# Editing a minibinder against ribosomal protein L29

The target is 50S ribosomal protein L29 from Candidatus Sysuiplasma superficiale, possibly one domain of it: MLGSSDDRIERKIKRLNAIRAEYESDLADLKKRLKEDRISRERYERLSALTQIKIDRLVSKVKELRQKKERMG

The starting design is an 88-residue minibinder: SEEDEIYDELEAMMDALMRLIRRRRRLRALPGDAEALELAEELDELIDDIEEIMDDAFDRYEEALADADDDDEEEEDSDDDDSHSHSH

Folding the sequences together gives this model.
């Protein structure tokens, strides 16, 4: 069991980075499928832009959590 | 406790979120399947909703932890600080 809120924030950061890695894999997969002509360029551009927005959101959340952890700690 | 329940909910939601993202990736990989792509777009909305609920749950969790720490100290002097909760 995690003992402190600092440890649980660190675990949340680790889990958010894991979700970010899934979105990064989505970007790589979209690029591969575009090169293989399995999606149109229009769909590639739309889906990659949406995916990048979620990645940027996760990066911002991790930054906020790190700032909170520093204030707590 | 309430903190532990919220934390467990967060872990379950993050696990579900990662599974949904992987399922969406598989749906997007099906060639020429307009129905699969439509389902993948529906998963986008669900994933957004889960992320918002997770953020709310995490905020509630942090507040519950802060309240528990304040109860242990039971000194009201820490109100002036940025929530050091250890010294002023």
């Amino acid at each position: 069991m995690l003992g402190s809120s600092d440890d649980r924030i660190e675990r949340k950061i680790k889990r958010l980075n894991a979700i970010r890695a899934e979105y990064e894999s989505d970007l790589a997969d979209l690029k591969k499928r575009l090169k293989e002509d399995r999606i149109s360029r229009e769909r590639y551009e739309r889906l990659s832009a949406l995916t990048q927005i979620k990645i940027d959101r996760l990066v911002s959340k991790v930054k906020e959590l790190r700032q909170k952890k520093e204030r707590m700690g | 406790s309430e903190e532990d329940e919220i934390y467990d909910e967060l872990e379950a939601m993050m696990d579900a979120l990662m599974r949904l993202i992987r399922r969406r990736r598989r749906l997007r990989a099906l060639p020429g399947d307009a129905e699969a792509l439509e389902l993948a777009e529906e998963l986008d909305e669900l994933i957004d909703d889960i992320e918002e609920i997770m953020d709310d749950a995490f905020d509630r969790y942090e507040e519950a932890l802060a309240d528990a720490d304040d109860d242990d100290e039971e000194e009201e002097d820490s109100d002036d600080d940025d929530s050091h909760s250890h010294s002023h």

The site is a helical surface where the target's Ala18, Ile19 and Tyr23 lie among charged residues, including Arg15, Glu22, Asp26 and Lys61. The binder meets it mainly with helix 2, supported by helices 1 and 3. All structures and outcomes here are computed, with binding judged by scoring predicted complexes rather than by measurement. Each step edits the best design so far, called the parent.

## 1. What do Asp15Lys and Ile21Leu do together?

The variant is expected to be a stronger binder and becomes the parent. In helix 2, Leu21 lies against the target's Glu22 and Tyr23, as isoleucine did. Lys15 trades a salt bridge with target Arg15 for a potentially repulsive pairing. Nearby, binder Glu11 gains a salt bridge to target Lys12, and binder Met14 reaches target Leu16. The helix may sit better, but neither edit can be credited alone.

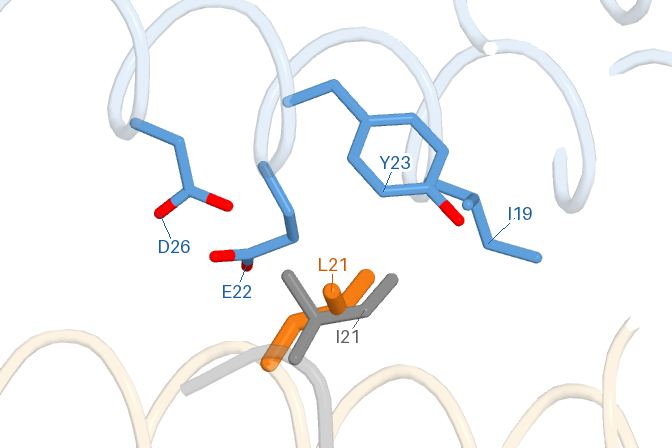
Ile21Leu near the target's Ile19, Glu22, Tyr23 and Asp26, with the old side chain gray, the new one orange and target residues blue. These views use one predicted model apiece and draw its polar contacts as dashes; a bond that most other predictions lack is treated as absent in the text.

## 2. How does the design take Ala29Ile and Leu30Phe?

It is far inferior by the score, and no reliable complex emerges. These positions, at the end of helix 2 and in the following loop, have no lasting hold on the target in the parent, so lost contacts cannot explain the result.

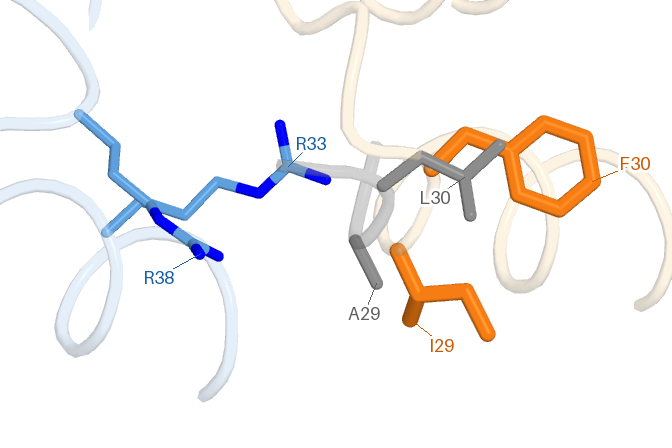
Ala29Ile and Leu30Phe with the target's Arg33 and Arg38.

## 3. What follows from Arg28Glu and Phe58Leu?

A much weaker binder is expected, with its placement uncertain. Binder Arg28 in helix 2 sits near target Arg33, so an acid looks attractive on paper. Phe58 in helix 3, however, rests on the target's Leu16 and Lys61, which a smaller leucine may cover poorly. Either edit could be responsible.

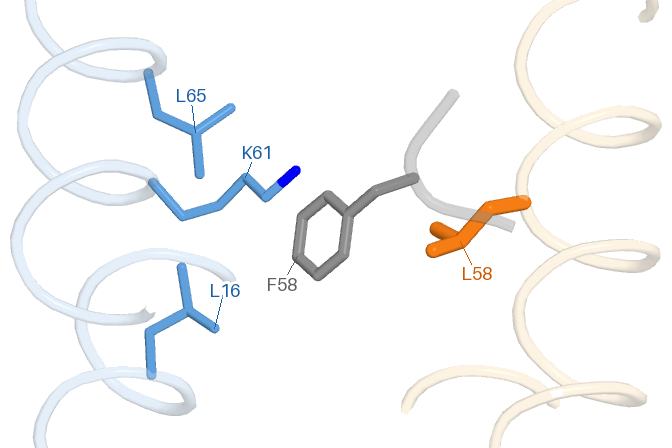
Phe58Leu, overlaid on the parent's pose, with the target's Leu16, Lys61 and Leu65.

## 4. What happens with Met14Gln and Leu21Val?

The pair is far inferior by the score. Binder Met14 spans the target's Lys12, Arg15, Leu16 and Ile19. Glutamine adds a hydrogen bond to that arginine's backbone but loses the lysine and leucine. Binder Val21 keeps target Tyr23 and gives up Glu22. Reduced nonpolar coverage along helix 2 is a plausible cause.

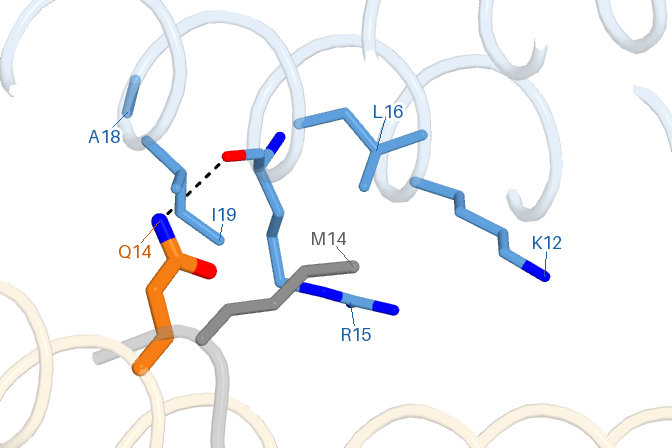
Met14Gln among the target's Lys12, Arg15, Leu16, Ala18 and Ile19.

## 5. Where do Arg28Asp and Met54Leu lead?

They lead to what is expected to be a much weaker binder, with no dependable docking. In the parent, Met54 of helix 3 only grazes target Ile19. An acid at binder position 28 could complement target Arg33, but might also be repelled by target Asp26 and Asp29.

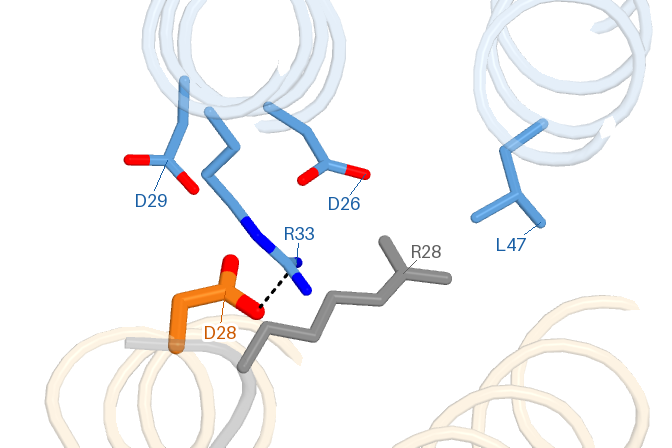
Arg28Asp with the target's Asp26, Asp29, Arg33 and Leu47.

## 6. What is the effect of Leu30Lys and Ile47Arg?

By the score the variant is greatly inferior, and its position on the target is unresolved. Neither the loop's Leu30 nor Ile47 in helix 3 steadily touches the target in the parent. Replacing nonpolar side chains with charges may disturb the binder's own packing.

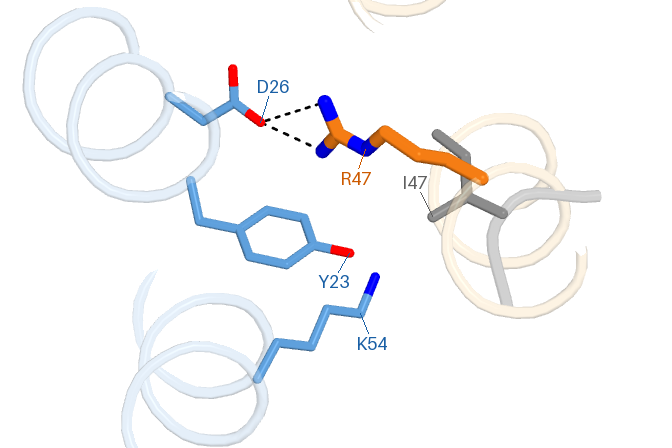
Ile47Arg with the target's Tyr23, Asp26 and Lys54.

## 7. How do Glu11Asp, Arg25Ser and Leu30Ala fare?

A weaker binder is expected. In helix 2, the shorter Asp11 keeps the salt bridge to target Arg15 but loses the one to Lys12. Binder Arg25 pairs with the target's Glu22, Asp26 and Asp29, whereas serine merely brushes target Ser25. Binder position 30 stays out of contact. Lost reach probably outweighs the new salt bridges that form elsewhere.

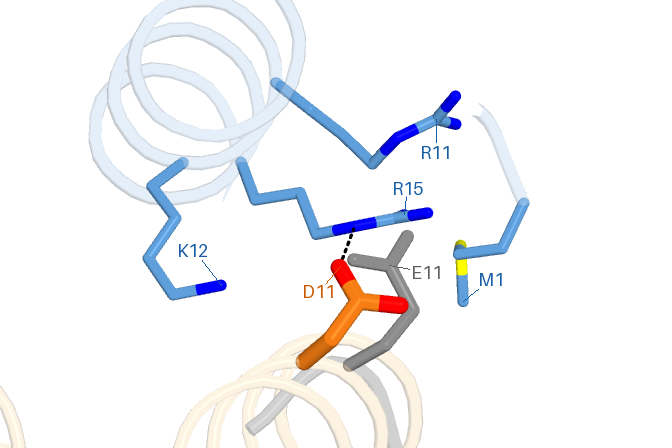
Glu11Asp with the target's Arg11, Lys12 and Arg15.

## 8. What comes of Arg24Ile and Arg28Lys?

The result is far inferior by the score and yields no trustworthy complex. Isoleucine cannot replace the salt bridge from binder Arg24, in helix 2, to target Asp26. Lys28 preserves the positive charge, so charge reversal at that position cannot explain every setback involving it.

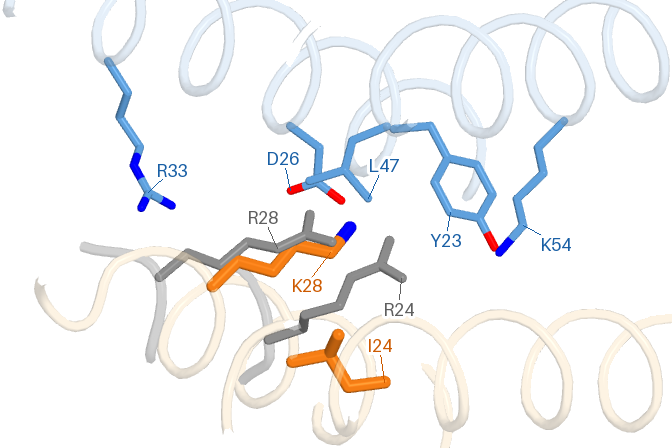
Arg24Ile and Arg28Lys with the target's Tyr23, Asp26, Arg33, Leu47 and Lys54.

## 9. What about Leu21Val with Asp55Gln?

This variant is expected to be a much weaker binder. Binder Val21 still meets the target's Glu22 and Tyr23, and Gln55 in helix 3 skims target Lys61 as aspartate did, so the contacts explain little. Valine also features in step 4, suggesting that it is too short here, though it is never tested alone.

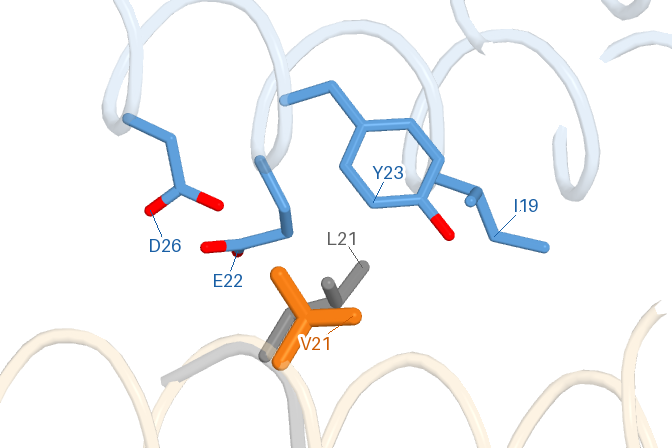
Leu21Val with the target's Ile19, Glu22, Tyr23 and Asp26.

## 10. How do Tyr7Phe and Arg22Ser compare with the parent?

They are inferior by the score. Phe7 in helix 1 keeps the target's Arg8 and Lys12 and adds its Ile9 and Leu65. In helix 2, Ser22 gives up arginine's salt bridge and packing with target Glu22, while binder Arg25 loses its bridge to target Asp26. The loosened hold on these acids is the likelier cause.

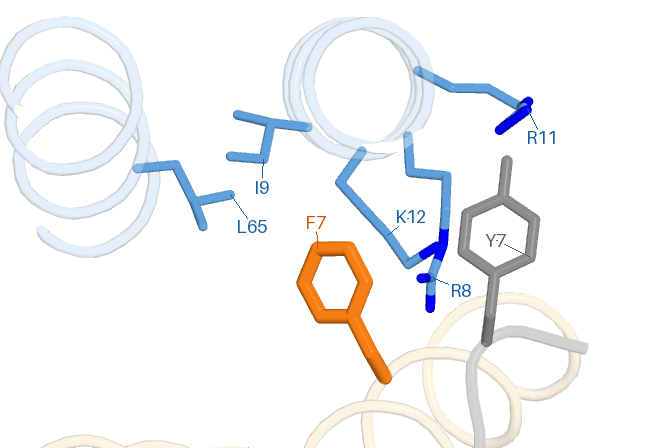
Tyr7Phe with the target's Arg8, Ile9, Arg11, Lys12 and Leu65.

## 11. What do Glu11Trp, Met18Trp and Glu62Gln bring?

The trio is expected to make a weaker binder. Binder Trp11 lies along the target's Arg11, Lys12 and Arg15 but cannot form glutamate's salt bridges. Trp18 covers target Ala18 and Ile19, as methionine did. In helix 3, Gln62 replaces a like-charge pairing with target Glu64 by a hydrogen bond. Binder Arg22 and Arg25 also lose salt bridges, so the bulky rings may be shifting helix 2.

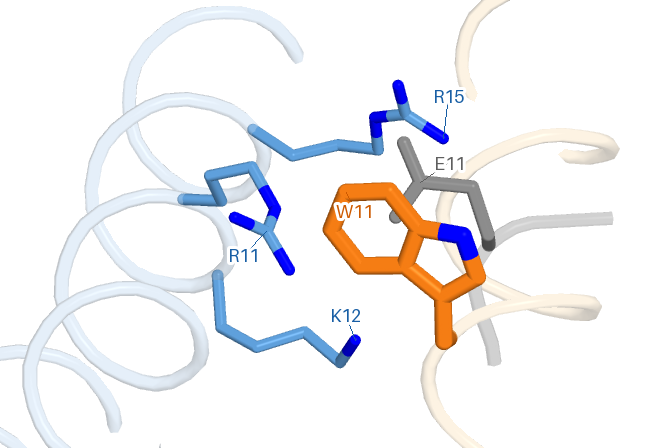
Glu11Trp with the target's Arg11, Lys12 and Arg15.

## 12. What results from Tyr7Phe with Ala29Asn?

The design is about level by the score, and the parent stays. Binder Phe7 still rests on target Arg8 and Lys12, though a backbone hydrogen bond to the latter disappears. Binder Asn29 remains clear of the target. The tyrosine hydroxyl seems dispensable, which points further toward Arg22Ser as the liability in step 10.

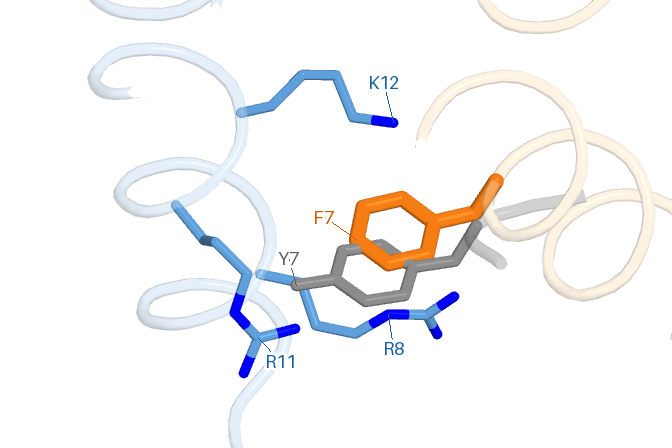
Tyr7Phe with the target's Arg8, Arg11 and Lys12.

## 13. What changes with Tyr7Ile and Leu10Met?

The variant is inferior by the score. Binder Ile7 keeps target Arg8 but loses its packing and backbone hydrogen bond with Lys12. Met10, in helix 2, touches that lysine just as leucine did. A flat aromatic ring may span these long basic side chains better than isoleucine can.

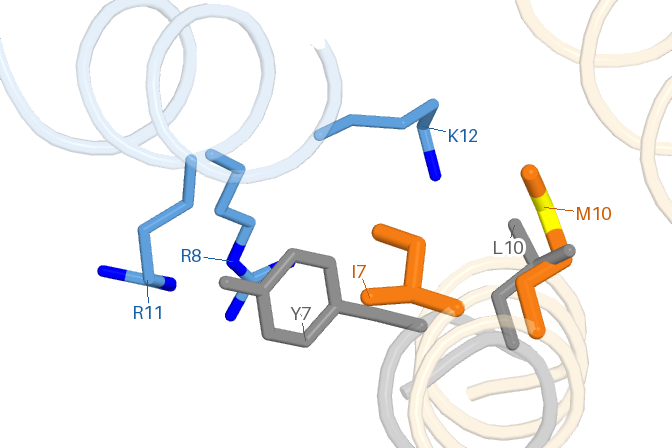
Tyr7Ile and Leu10Met with the target's Arg8, Arg11 and Lys12.

## 14. How does the binder respond to Pro31Trp and Glu41Gln?

It is expected to be much weaker, and the prediction offers no credible placement. In the parent, the loop's Pro31 makes no lasting target contact, and Glu41 in helix 3 only just reaches target Arg43. The contacts leave this unexplained, although proline may help shape the turn.

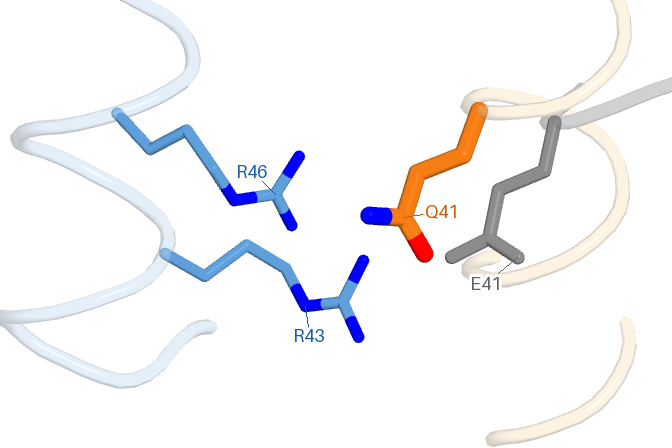
Glu41Gln, overlaid on the parent's pose, with the target's Arg43 and Arg46.

## 15. What do Glu3Arg, Ala29Leu and Glu62Gln add up to?

The combination is superior by the score, and all three edits carry forward. Binder Arg3 in helix 1 drops glutamate's faint contact with target Arg8, and binder Leu29 has no steady partner. Gln62 again hydrogen-bonds to target Glu64, while losing contact with Lys68. Binder Asp55 now bridges to target Lys61, and binder Tyr61 settles against target Lys12 and Leu65. Helix 3 may fit better, but Gln62 also appears in step 11, so it does not guarantee a gain.

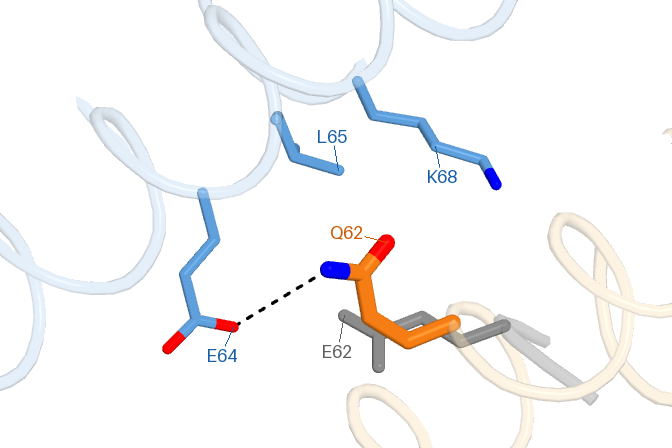
Glu62Gln with the target's Glu64, Leu65 and Lys68.

## 16. Where do Phe58Lys and Asp69Gln leave the design?

It is expected to be a far weaker binder, lacking a convincing bound position. The parent's Phe58 lies on the target's Lys61 and Leu65, where lysine would exchange a nonpolar ring for a potentially repelled charge. Binder Asp69, further along helix 3, only brushes target Lys68 and Met72. With step 3, this suggests that the ring matters.

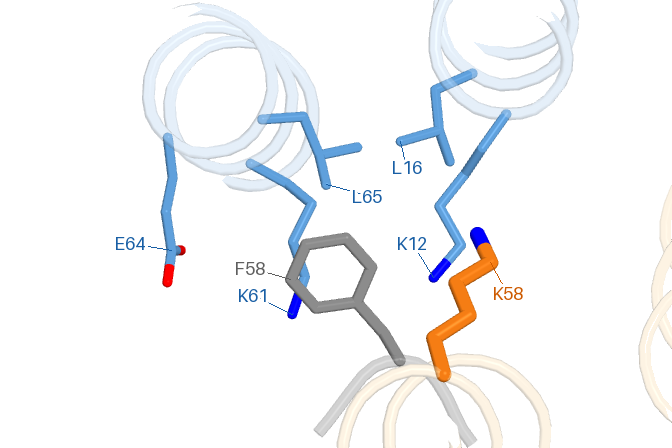
Phe58Lys with the target's Lys12, Leu16, Lys61, Glu64 and Leu65.

## 17. What is the outcome of Ile6Arg and Met18Leu?

A stronger binder is expected, and both edits are kept. Position 6 in helix 1 has no steady target contact before or after. Binder Leu18 retains target Ala18 and Ile19 but leaves Glu22, and binder Arg28 takes over from Arg25 in bridging to target Asp26. Compact leucine may suit this nonpolar patch, though the edits are not separated.

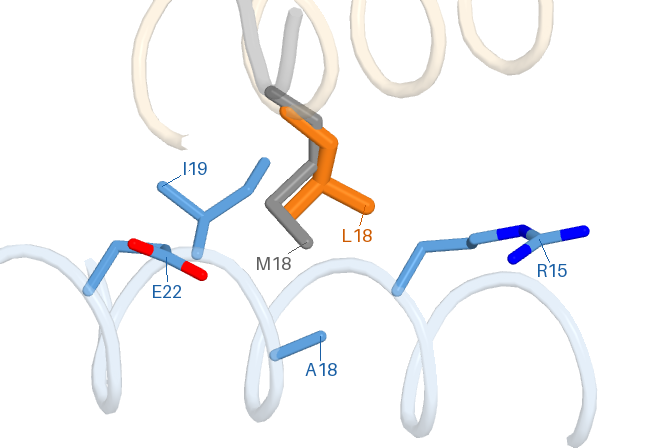
Met18Leu with the target's Arg15, Ala18, Ile19 and Glu22.

## Which design comes out best, and what does the target want?

The design from step 17 is the best overall, far superior to the start by the score and with a confidently predicted interface. It carries Glu3Arg, Ile6Arg, Asp15Lys, Met18Leu, Ile21Leu, Ala29Leu and Glu62Gln: SERDERYDELEAMMKALLRLLRRRRRLRLLPGDAEALELAEELDELIDDIEEIMDDAFDRYQEALADADDDDEEEEDSDDDDSHSHSH

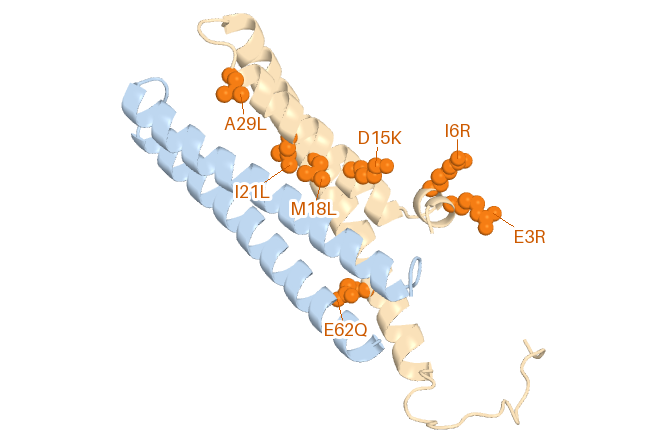
The final complex, with the target pale blue, the binder pale orange and side chains that differ from the start as orange spheres.

The predictions favor a nonpolar stripe of binder Met14, Leu17, Leu18 and Leu21 over the target's Leu16, Ala18, Ile19 and Tyr23. Around it, they favor complementary charges. Binder arginines at 22, 24, 25 and 28 face target Glu22 and Asp26, while binder Glu11 meets target Arg15. The binder's Asp48 and Glu51 pair with target Lys54, and its Asp55 with target Lys61. Aromatic rings appear to suit binder positions 7 and 58, and neutral Gln62 fits beside target Glu64.

Since edits always come in groups, the cautions are inferences. On the binder, the predictions argue against valine at 21, glutamine at 14, aspartate or tryptophan at 11 and tryptophan at 18. They also discourage replacing those arginines or Phe58, or altering Leu30 and Pro31 in the loop, even though neither loop residue steadily touches the target.